The site on this Polyubiquitin-C target poses a mixed chemical problem. A binder must cover a hydrophobic patch on a sheet, satisfy the backbone hydrogen bonds of an exposed strand, and accommodate the positively charged side chains nearby.

Target sequence: MQIFIYADRTYTIEVEYHDTVAILKEKFYKKTGINCERQRLRLIHRCKQLEDTRSLSEYNINKESTVYLVHTLLSCKKCPGQK

Starting design, a 94-residue minibinder: GPPPSEDDYWEVTLAEMEEDGKLVLPAFIEKYDGDRVTKFNAILRPINNDILEMTIEAKGRPPRTFTLDVPKSEWGNLELLKRLIIEKVEEYEQ

Backbone model:
């Protein structure tokens, strides 16, 4: 099935209903070169943050669902990667 | 990773989306205090062009609603919103 990842543009990703969020992130990386972990990006569906170990089915993500990709913000004096 | 002894270490994920054609800003907050991680969820919703309503919840605690005096011109100011969210999460904890 196809789902949409909404970020700077909309990406179309081919997934299976029982794929884990980790597998979704792997498929997205293979298509786009975007590493969600390294770039501090989170996936959100219907106001819920997606956890890597859970399946897309647990979030009721089906064909043509939209998943939002957003950047995490940090607040500390010497956090790595914060500018 | 971040220094574990910093007392103000937070990770805030703030999204912009629509529900039923209306703006919704869900937020996911993680507070790091040494080895302890505390998680909060918040949803920010416009009441009018000058006020955001923020509802905060965490596991085992009742939700609580706050208002933020934030003009619409600042709703894209992620650093401002991050600071206001953390401030209200700290108030929610008390």
């Amino acid at each position: 099935m196809q789902i949409f990842i909404y970020a700077d543009r909309t990406y179309t990703i081919e997934v299976e209903y029982h794929d884990t969020v980790a597998i979704l992130k792997e498929k997205f990386y293979k298509k786009t070169g975007i590493n969600c972990e390294r770039q501090r990006l989170r996936l959100i569906h219907r106001c819920k943050q997606l956890e890597d170990t859970r399946s897309l089915s647990e979030y009721n993500i089906n064909k043509e669902s939209t998943v939002y990709l957003v950047h995490t913000l940090l607040s500390c004096k010497k956090c790595p990667g914060q500018k | 990773g971040p220094p574990p002894s910093e007392d103000d270490y937070w990770e805030v994920t703030l999204a912009e989306m629509e529900e039923d054609g209306k703006l919704v800003l869900p937020a996911f907050i993680e507070k790091y205090d040494g080895d302890r991680v505390t998680k909060f969820n918040a949803i920010l919703r416009p009441i009018n062009n000058d006020i955001l309503e923020m509802t905060i919840e965490a596991k085992g605690r009742p939700p609580r609603t706050f208002t933020l005096d934030v003009p619409k011109s600042e709703w894209g100011n992620l650093e401002l919103l991050k600071r206001l969210i953390i401030e209200k999460v700290e108030e929610y904890e008390q």

The binder's first strand pairs with the target's, W10 and V12 making backbone hydrogen bonds to target S75 and L73. Binder M17 and F28 lie against the patch around target I44 and C47, while binder K82 reaches in from the helix. All structures here are computer models, and every effect on binding is predicted from them rather than measured. Each step mutates the incumbent, the best design so far, and is judged against it.

## Step 1: D7Y and K82A

As far as predicted binding goes, D7Y with K82A is neutral. The loop residue D7 has no stable contact, whereas tyrosine lies against target K78, C79 and P80. On the helix, alanine gives up the lysine's packing on target L73 and S75 and its hydrogen bond to the L74 backbone, and only grazes L73. Binder D8 and E90 also gain bonds to target K77, so gains may offset losses. The starting design stays.

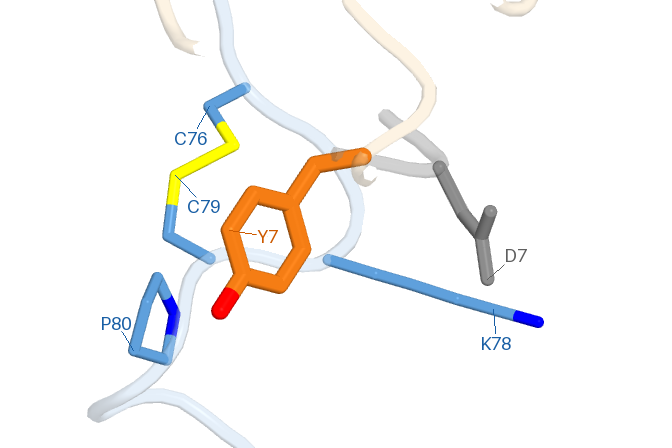
D7Y, with the old binder laid onto the new pose, shows the old side chain in gray, the new in orange, and target C76, K78, C79 and P80 in blue. Only one of the repeated predictions is pictured each time, with dashes for its possible hydrogen bonds; the text goes by what most predictions agree on, which may be fewer bonds.

## Step 2: L80K

Predicted affinity is maintained after L80K. Neither leucine nor lysine at this helix position keeps contact with the target, which probably explains why the added charge matters little. The mutation is not kept.

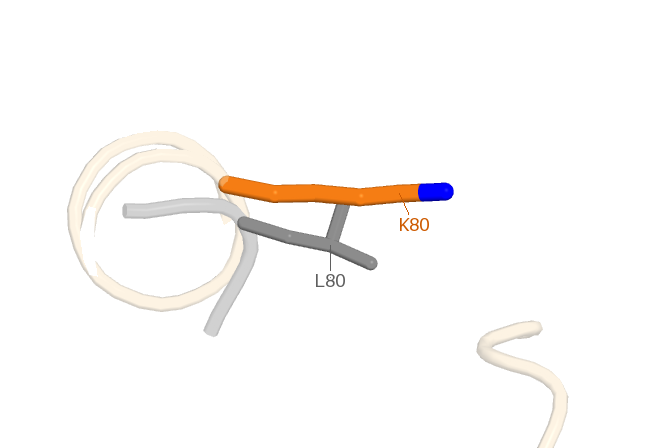
L80K is shown with no target residue close enough to draw.

## Step 3: E16M

With E16M, modelled engagement of the target intensifies. This loop residue only brushes target Y68 before and after, so its own contacts do not explain the gain. Elsewhere, binder D8 and W10 gain packing on target K77, binder K31 comes near that same lysine, and binder Y9 loses target C76. The variant becomes the incumbent.

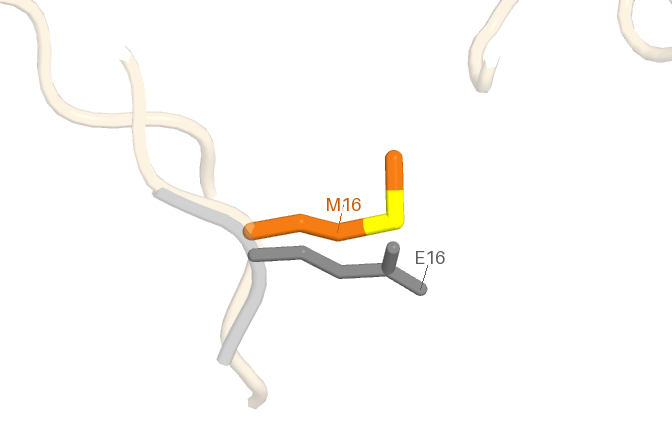
E16M is shown without target residues, none being near enough.

## Step 4: E11L and V12R

The E11L and V12R variant is predicted to bind far more loosely than the incumbent. In the first strand, E11 forms a salt bridge with target R42 and rests on T72 and L74, while V12 pairs with the backbone of target L73. The variant cannot be placed reliably on the target. Replacing a strand-favoring valine with a long, charged arginine may upset the pairing, but neither mutation is tested alone. Both are dropped.

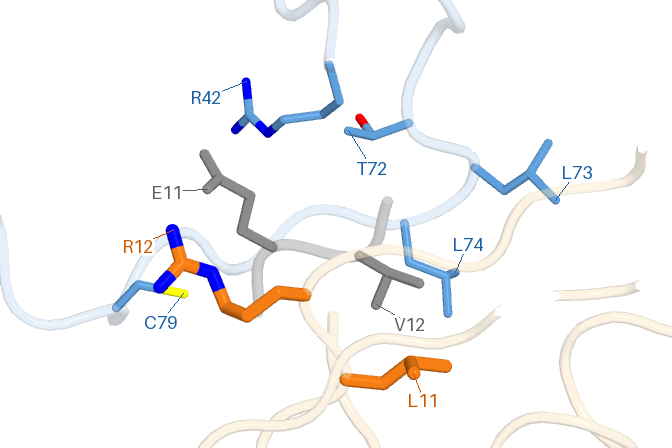
V12R and E11L are shown with target R42, T72, L73, L74 and C79.

## Step 5: M17G and E90Y

For M17G with E90Y, computed affinity is much lower. M17, in the second strand, covers target I44 and Y68, whereas E90 on the helix has no lasting contact. No trustworthy bound structure emerges. Glycine removes a hydrophobic side chain and tends to loosen strands, making it the likelier cause, though E90Y may contribute. The incumbent stands.

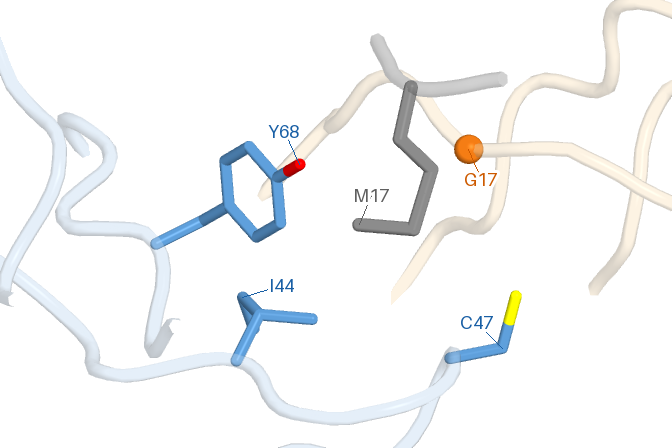
M17G is shown beside target I44, C47 and Y68.

## Step 6: F28N and R83P

Against the incumbent, F28N with R83P is predicted to make a far poorer binder. F28, in the third strand, lies against target I44, K48 and Q49, and binder R83 just reaches target K83. The new contacts are too uncertain to read. Asparagine is a small, polar substitute for a phenyl ring, and proline can break a helix, so either could be responsible. Neither is kept.

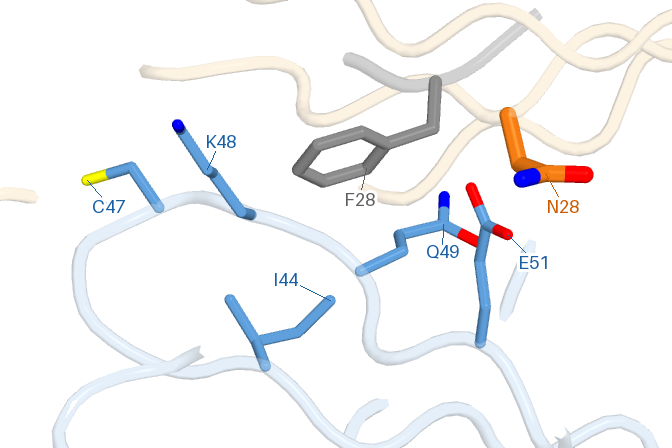
F28N is shown with target I44, C47, K48, Q49 and E51.

## Step 7: I86S

For binding the target, I86S is predicted to be detrimental. The helix isoleucine lightly touches target S75, and serine loses that contact, although binder E90 now meets target K77. So small a contact hardly explains the decline; the isoleucine may also support the binder's own packing. I86 stays.

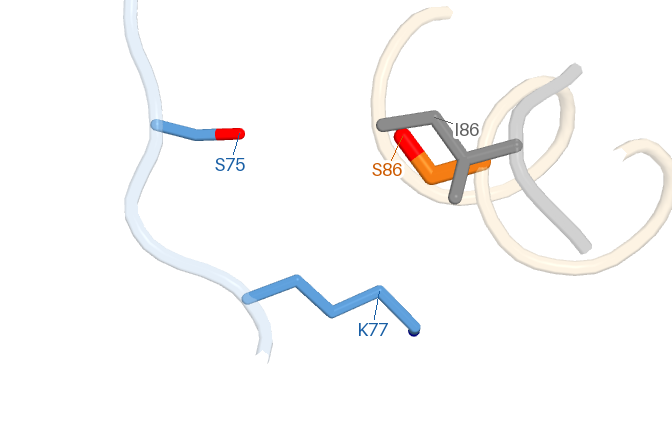
I86S is shown near target S75 and K77.

## Step 8: L14I

Expected affinity increases following L14I. Leucine in the first strand skims target V70, and isoleucine skims both V70 and L73. The contact change is small, but side chains branched at the beta carbon favor strands, so isoleucine may steady the segment that pairs with the target. L14I joins E16M in the incumbent.

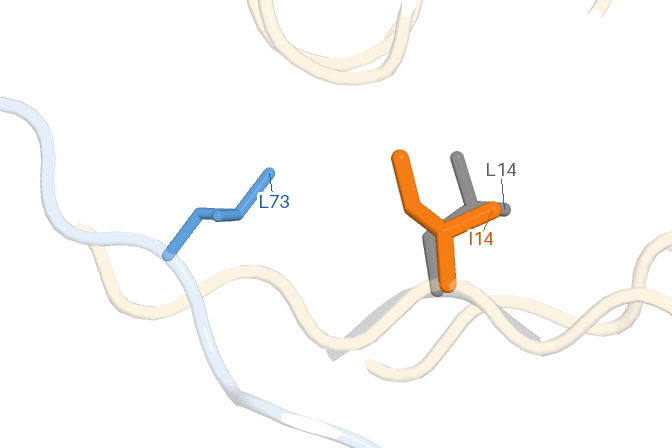
L14I is shown next to target L73.

## Step 9: A15F and K82Y

Modelled engagement wanes sharply with A15F and K82Y. A15, in the first strand, sits just within reach of target I44 and V70, and K82 contacts target L73 through S75. The variant has no dependable placement. Phenylalanine may crowd the space that alanine occupies, and tyrosine may disturb the helix contacts, but the effects cannot be separated. Both are discarded.

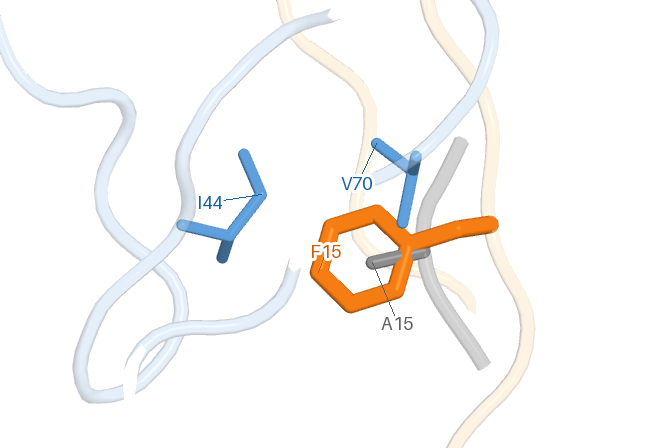
A15F is shown with target I44 and V70.

## Step 10: K31E

The K31E variant is predicted to bind more tightly than the incumbent. K31, in the third strand, holds a positive charge close to target K77. Glutamate instead packs against that lysine and forms a salt bridge with it. Turning repulsion into attraction is the likely reason for the gain, and K31E is carried forward.

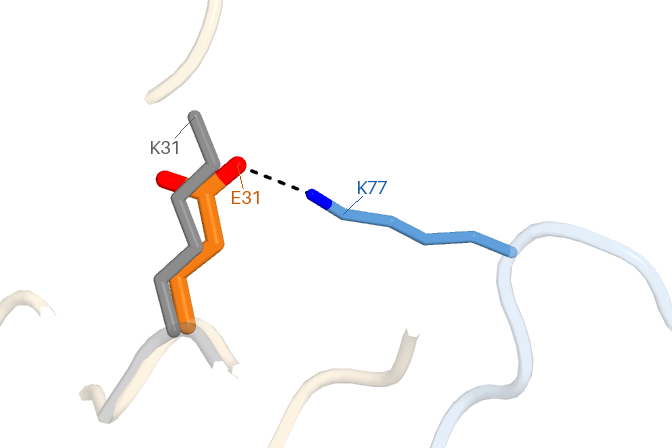
K31E is shown beside target K77.

## Step 11: T13V

With T13V, computed affinity is similar to the incumbent's. This first-strand threonine rests on target R42 and V70 and hydrogen bonds to T72. Valine, nearly the same shape, loses the bond but packs against all three, suggesting that the hydroxyl is dispensable if the space is filled. T13 is retained.

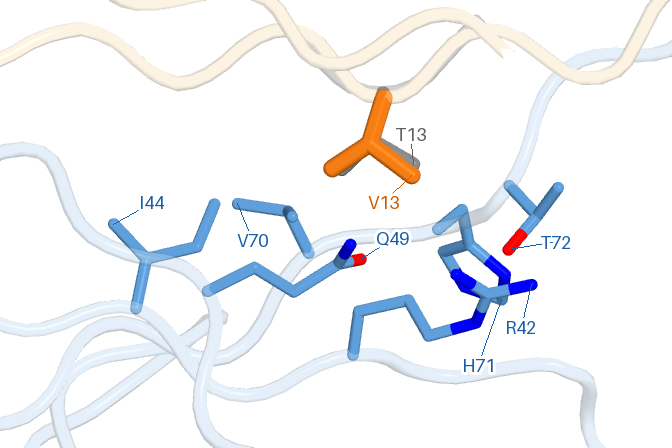
T13V is shown among target R42, I44, Q49, V70, H71 and T72.

## Step 12: K82N

K82N is predicted to leave binding essentially unchanged. Asparagine still meets target L73, and it hydrogen bonds to S75 where lysine bonds to the L74 backbone. Binder M17 also gains packing on target I44 and C47. One polar link appears to substitute for another, and the incumbent keeps its lysine.

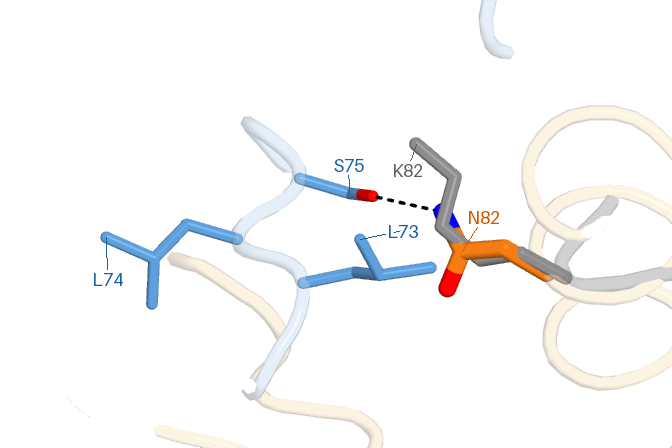
K82N is shown with target L73, L74 and S75.

## Step 13: F28Y

In terms of predicted binding, F28Y is strongly detrimental. Phenylalanine contacts target I44, C47, K48 and Q49. Tyrosine keeps I44 and Q49 and hydrogen bonds to the C47 backbone, but no longer packs against C47 or K48. Neither that bond nor a new contact between binder M17 and target C47 seems to repay the lost fit. F28 stays.

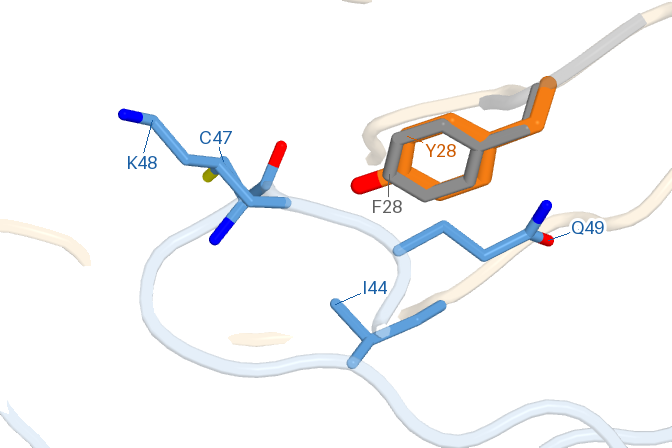
F28Y is shown against target I44, C47, K48 and Q49.

## Step 14: W10L and T13S

Predicted affinity decreases greatly after W10L and T13S, both in the first strand. Leucine preserves the backbone bond to target S75 and the contact with K77, but loses tryptophan's packing on S75. Serine keeps the bond to target T72 while losing R42 and V70. Since the hydrogen bonds survive, lost packing is the probable cause, though each mutation's share is unknown. The pair is rejected.

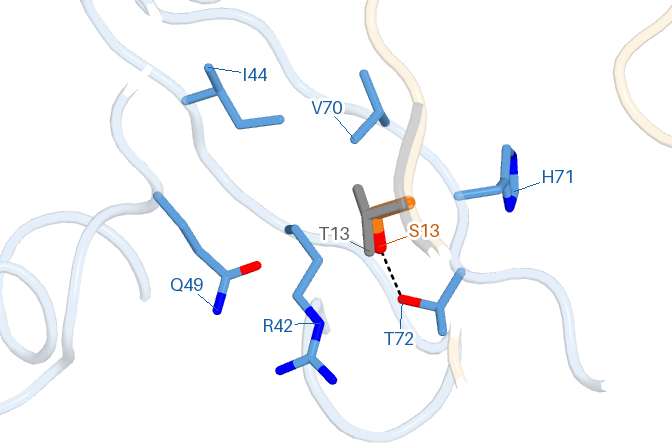
T13S is shown among target R42, I44, Q49, V70, H71 and T72.

## Step 15: M16P and L25F

Modelled engagement holds steady with M16P and L25F. Proline, like methionine, only brushes target Y68 from the loop, and third-strand position 25 has no persistent contact in either form. Binder A15 gains packing on target I44, and binder M17 on target I44 and C47, without evident benefit. The incumbent is unchanged.

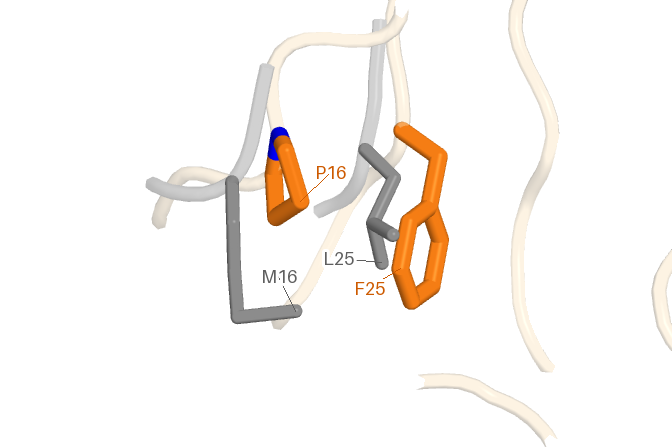
M16P and L25F are shown with no target residue within drawing range.

## Step 16: D33E

The D33E variant is expected to bind on par with the incumbent. Either acid at this third-strand position forms a salt bridge with target K77, although with the longer one binder E31 loses its packing on that lysine. Charge seems to matter more than length here. D33 remains.

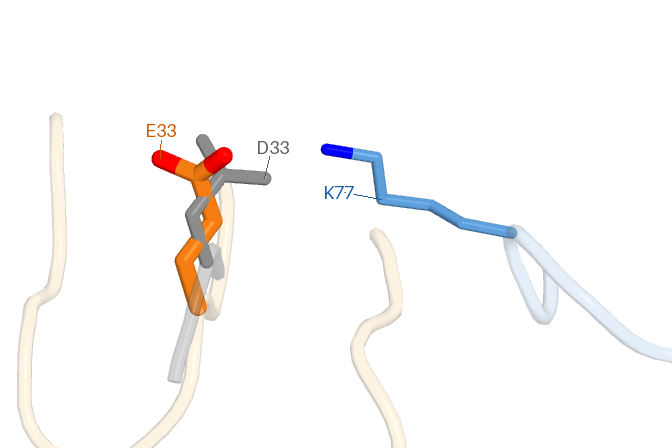
D33E is shown next to target K77.

## Step 17: F28M

For F28M, computed affinity is far lower. Methionine reaches target I44 and Q49 but loses C47 and K48, the same packing that tyrosine gives up. Hydrophobicity alone appears insufficient, and this surface seems to suit a flat, unsubstituted ring. The mutation is dropped.

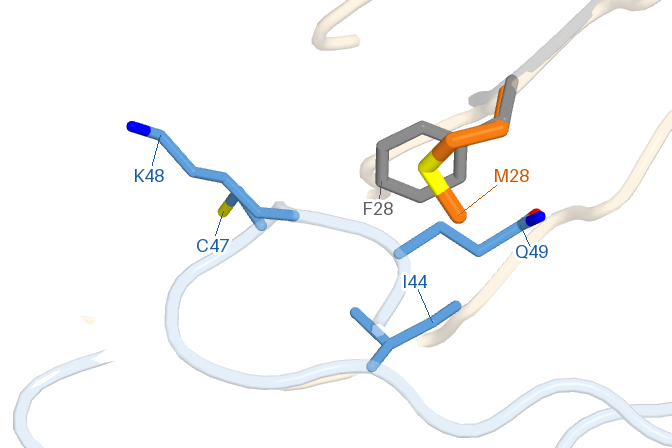
F28M is shown with target I44, C47, K48 and Q49.

## Step 18: K82A

Against the incumbent, K82A alone is predicted to make a poorer binder. Alanine scarcely reaches target L73 and loses both the S75 contact and the bond to the L74 backbone. Asparagine, which is tolerated, supplies packing and a hydrogen bond, so their absence probably explains the decline. D7Y may have masked this cost in step 1, though the background differs. K82 is retained.

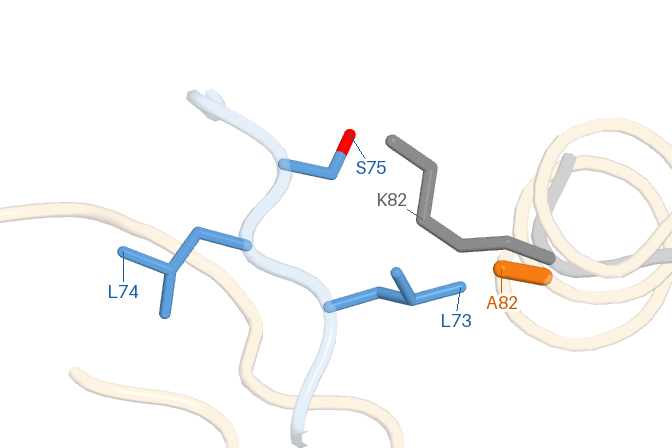
K82A is shown beside target L73, L74 and S75.

## Step 19: E11K and L78K

As far as predicted binding goes, E11K with L78K is beneficial. Binder K11 still lies against target T72 and L74, but the salt bridge to target R42 gives way to neighboring positive charges. On the helix, position 78 goes from grazing target L73 to grazing both V70 and L73. These contacts do not explain the improvement, and neither mutation can take the credit alone. Both are carried forward.

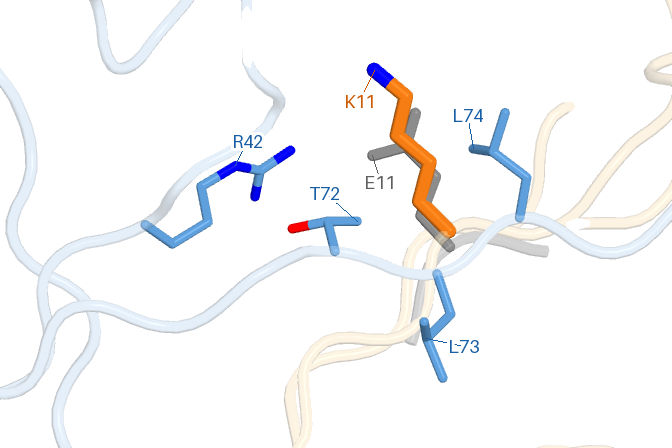
E11K is shown with target R42, T72, L73 and L74.

## The resulting design

The best design overall carries E11K, L14I, E16M, K31E and L78K. It is predicted to bind far better than the start, and its interface is modelled with confidence.

Final sequence: GPPPSEDDYWKVTIAMMEEDGKLVLPAFIEEYDGDRVTKFNAILRPINNDILEMTIEAKGRPPRTFTLDVPKSEWGNKELLKRLIIEKVEEYEQ

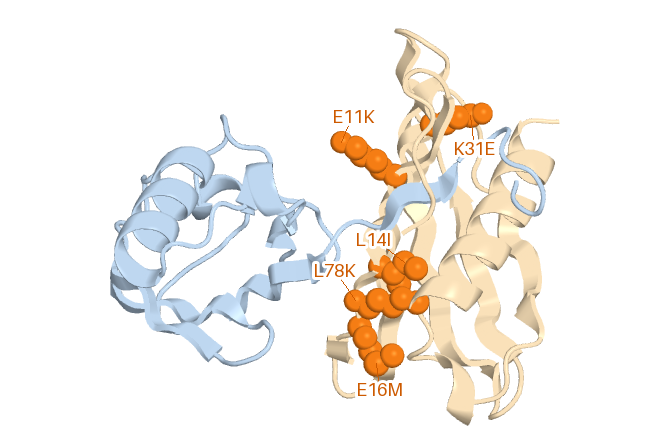
The whole final complex shows the target in pale blue, the binder in pale orange, and side chains that differ from the start as orange spheres.

## What this target wants

The predictions favor a binder strand paired with target L73, S75 and K77 through the backbones of binder V12, W10 and D8. Along it, they favor keeping side-chain bulk: tryptophan at 10, threonine or valine at 13, and isoleucine over leucine at 14. A salt bridge from position 11 is not required, and in the final model binder E30 pairs with target R42.

On the patch around target I44 and C47, the clearest preference is for phenylalanine at binder position 28, where even tyrosine and methionine fare badly. Binder M17 adds hydrophobic cover alongside. Near target K77, the models favor acids, with glutamate at binder position 31 and either acid at 33. On the helix, they favor isoleucine over serine at 86, and a residue at 82 that both packs and hydrogen bonds, such as lysine or asparagine.

The predictions argue against replacing F28, setting a lysine at 31, or trimming position 82 to alanine without compensation. They also counsel caution with arginine at 12, a bulky ring at 15, glycine at 17, proline in the helix and smaller residues at 10 and 13, although that evidence comes only from paired mutations.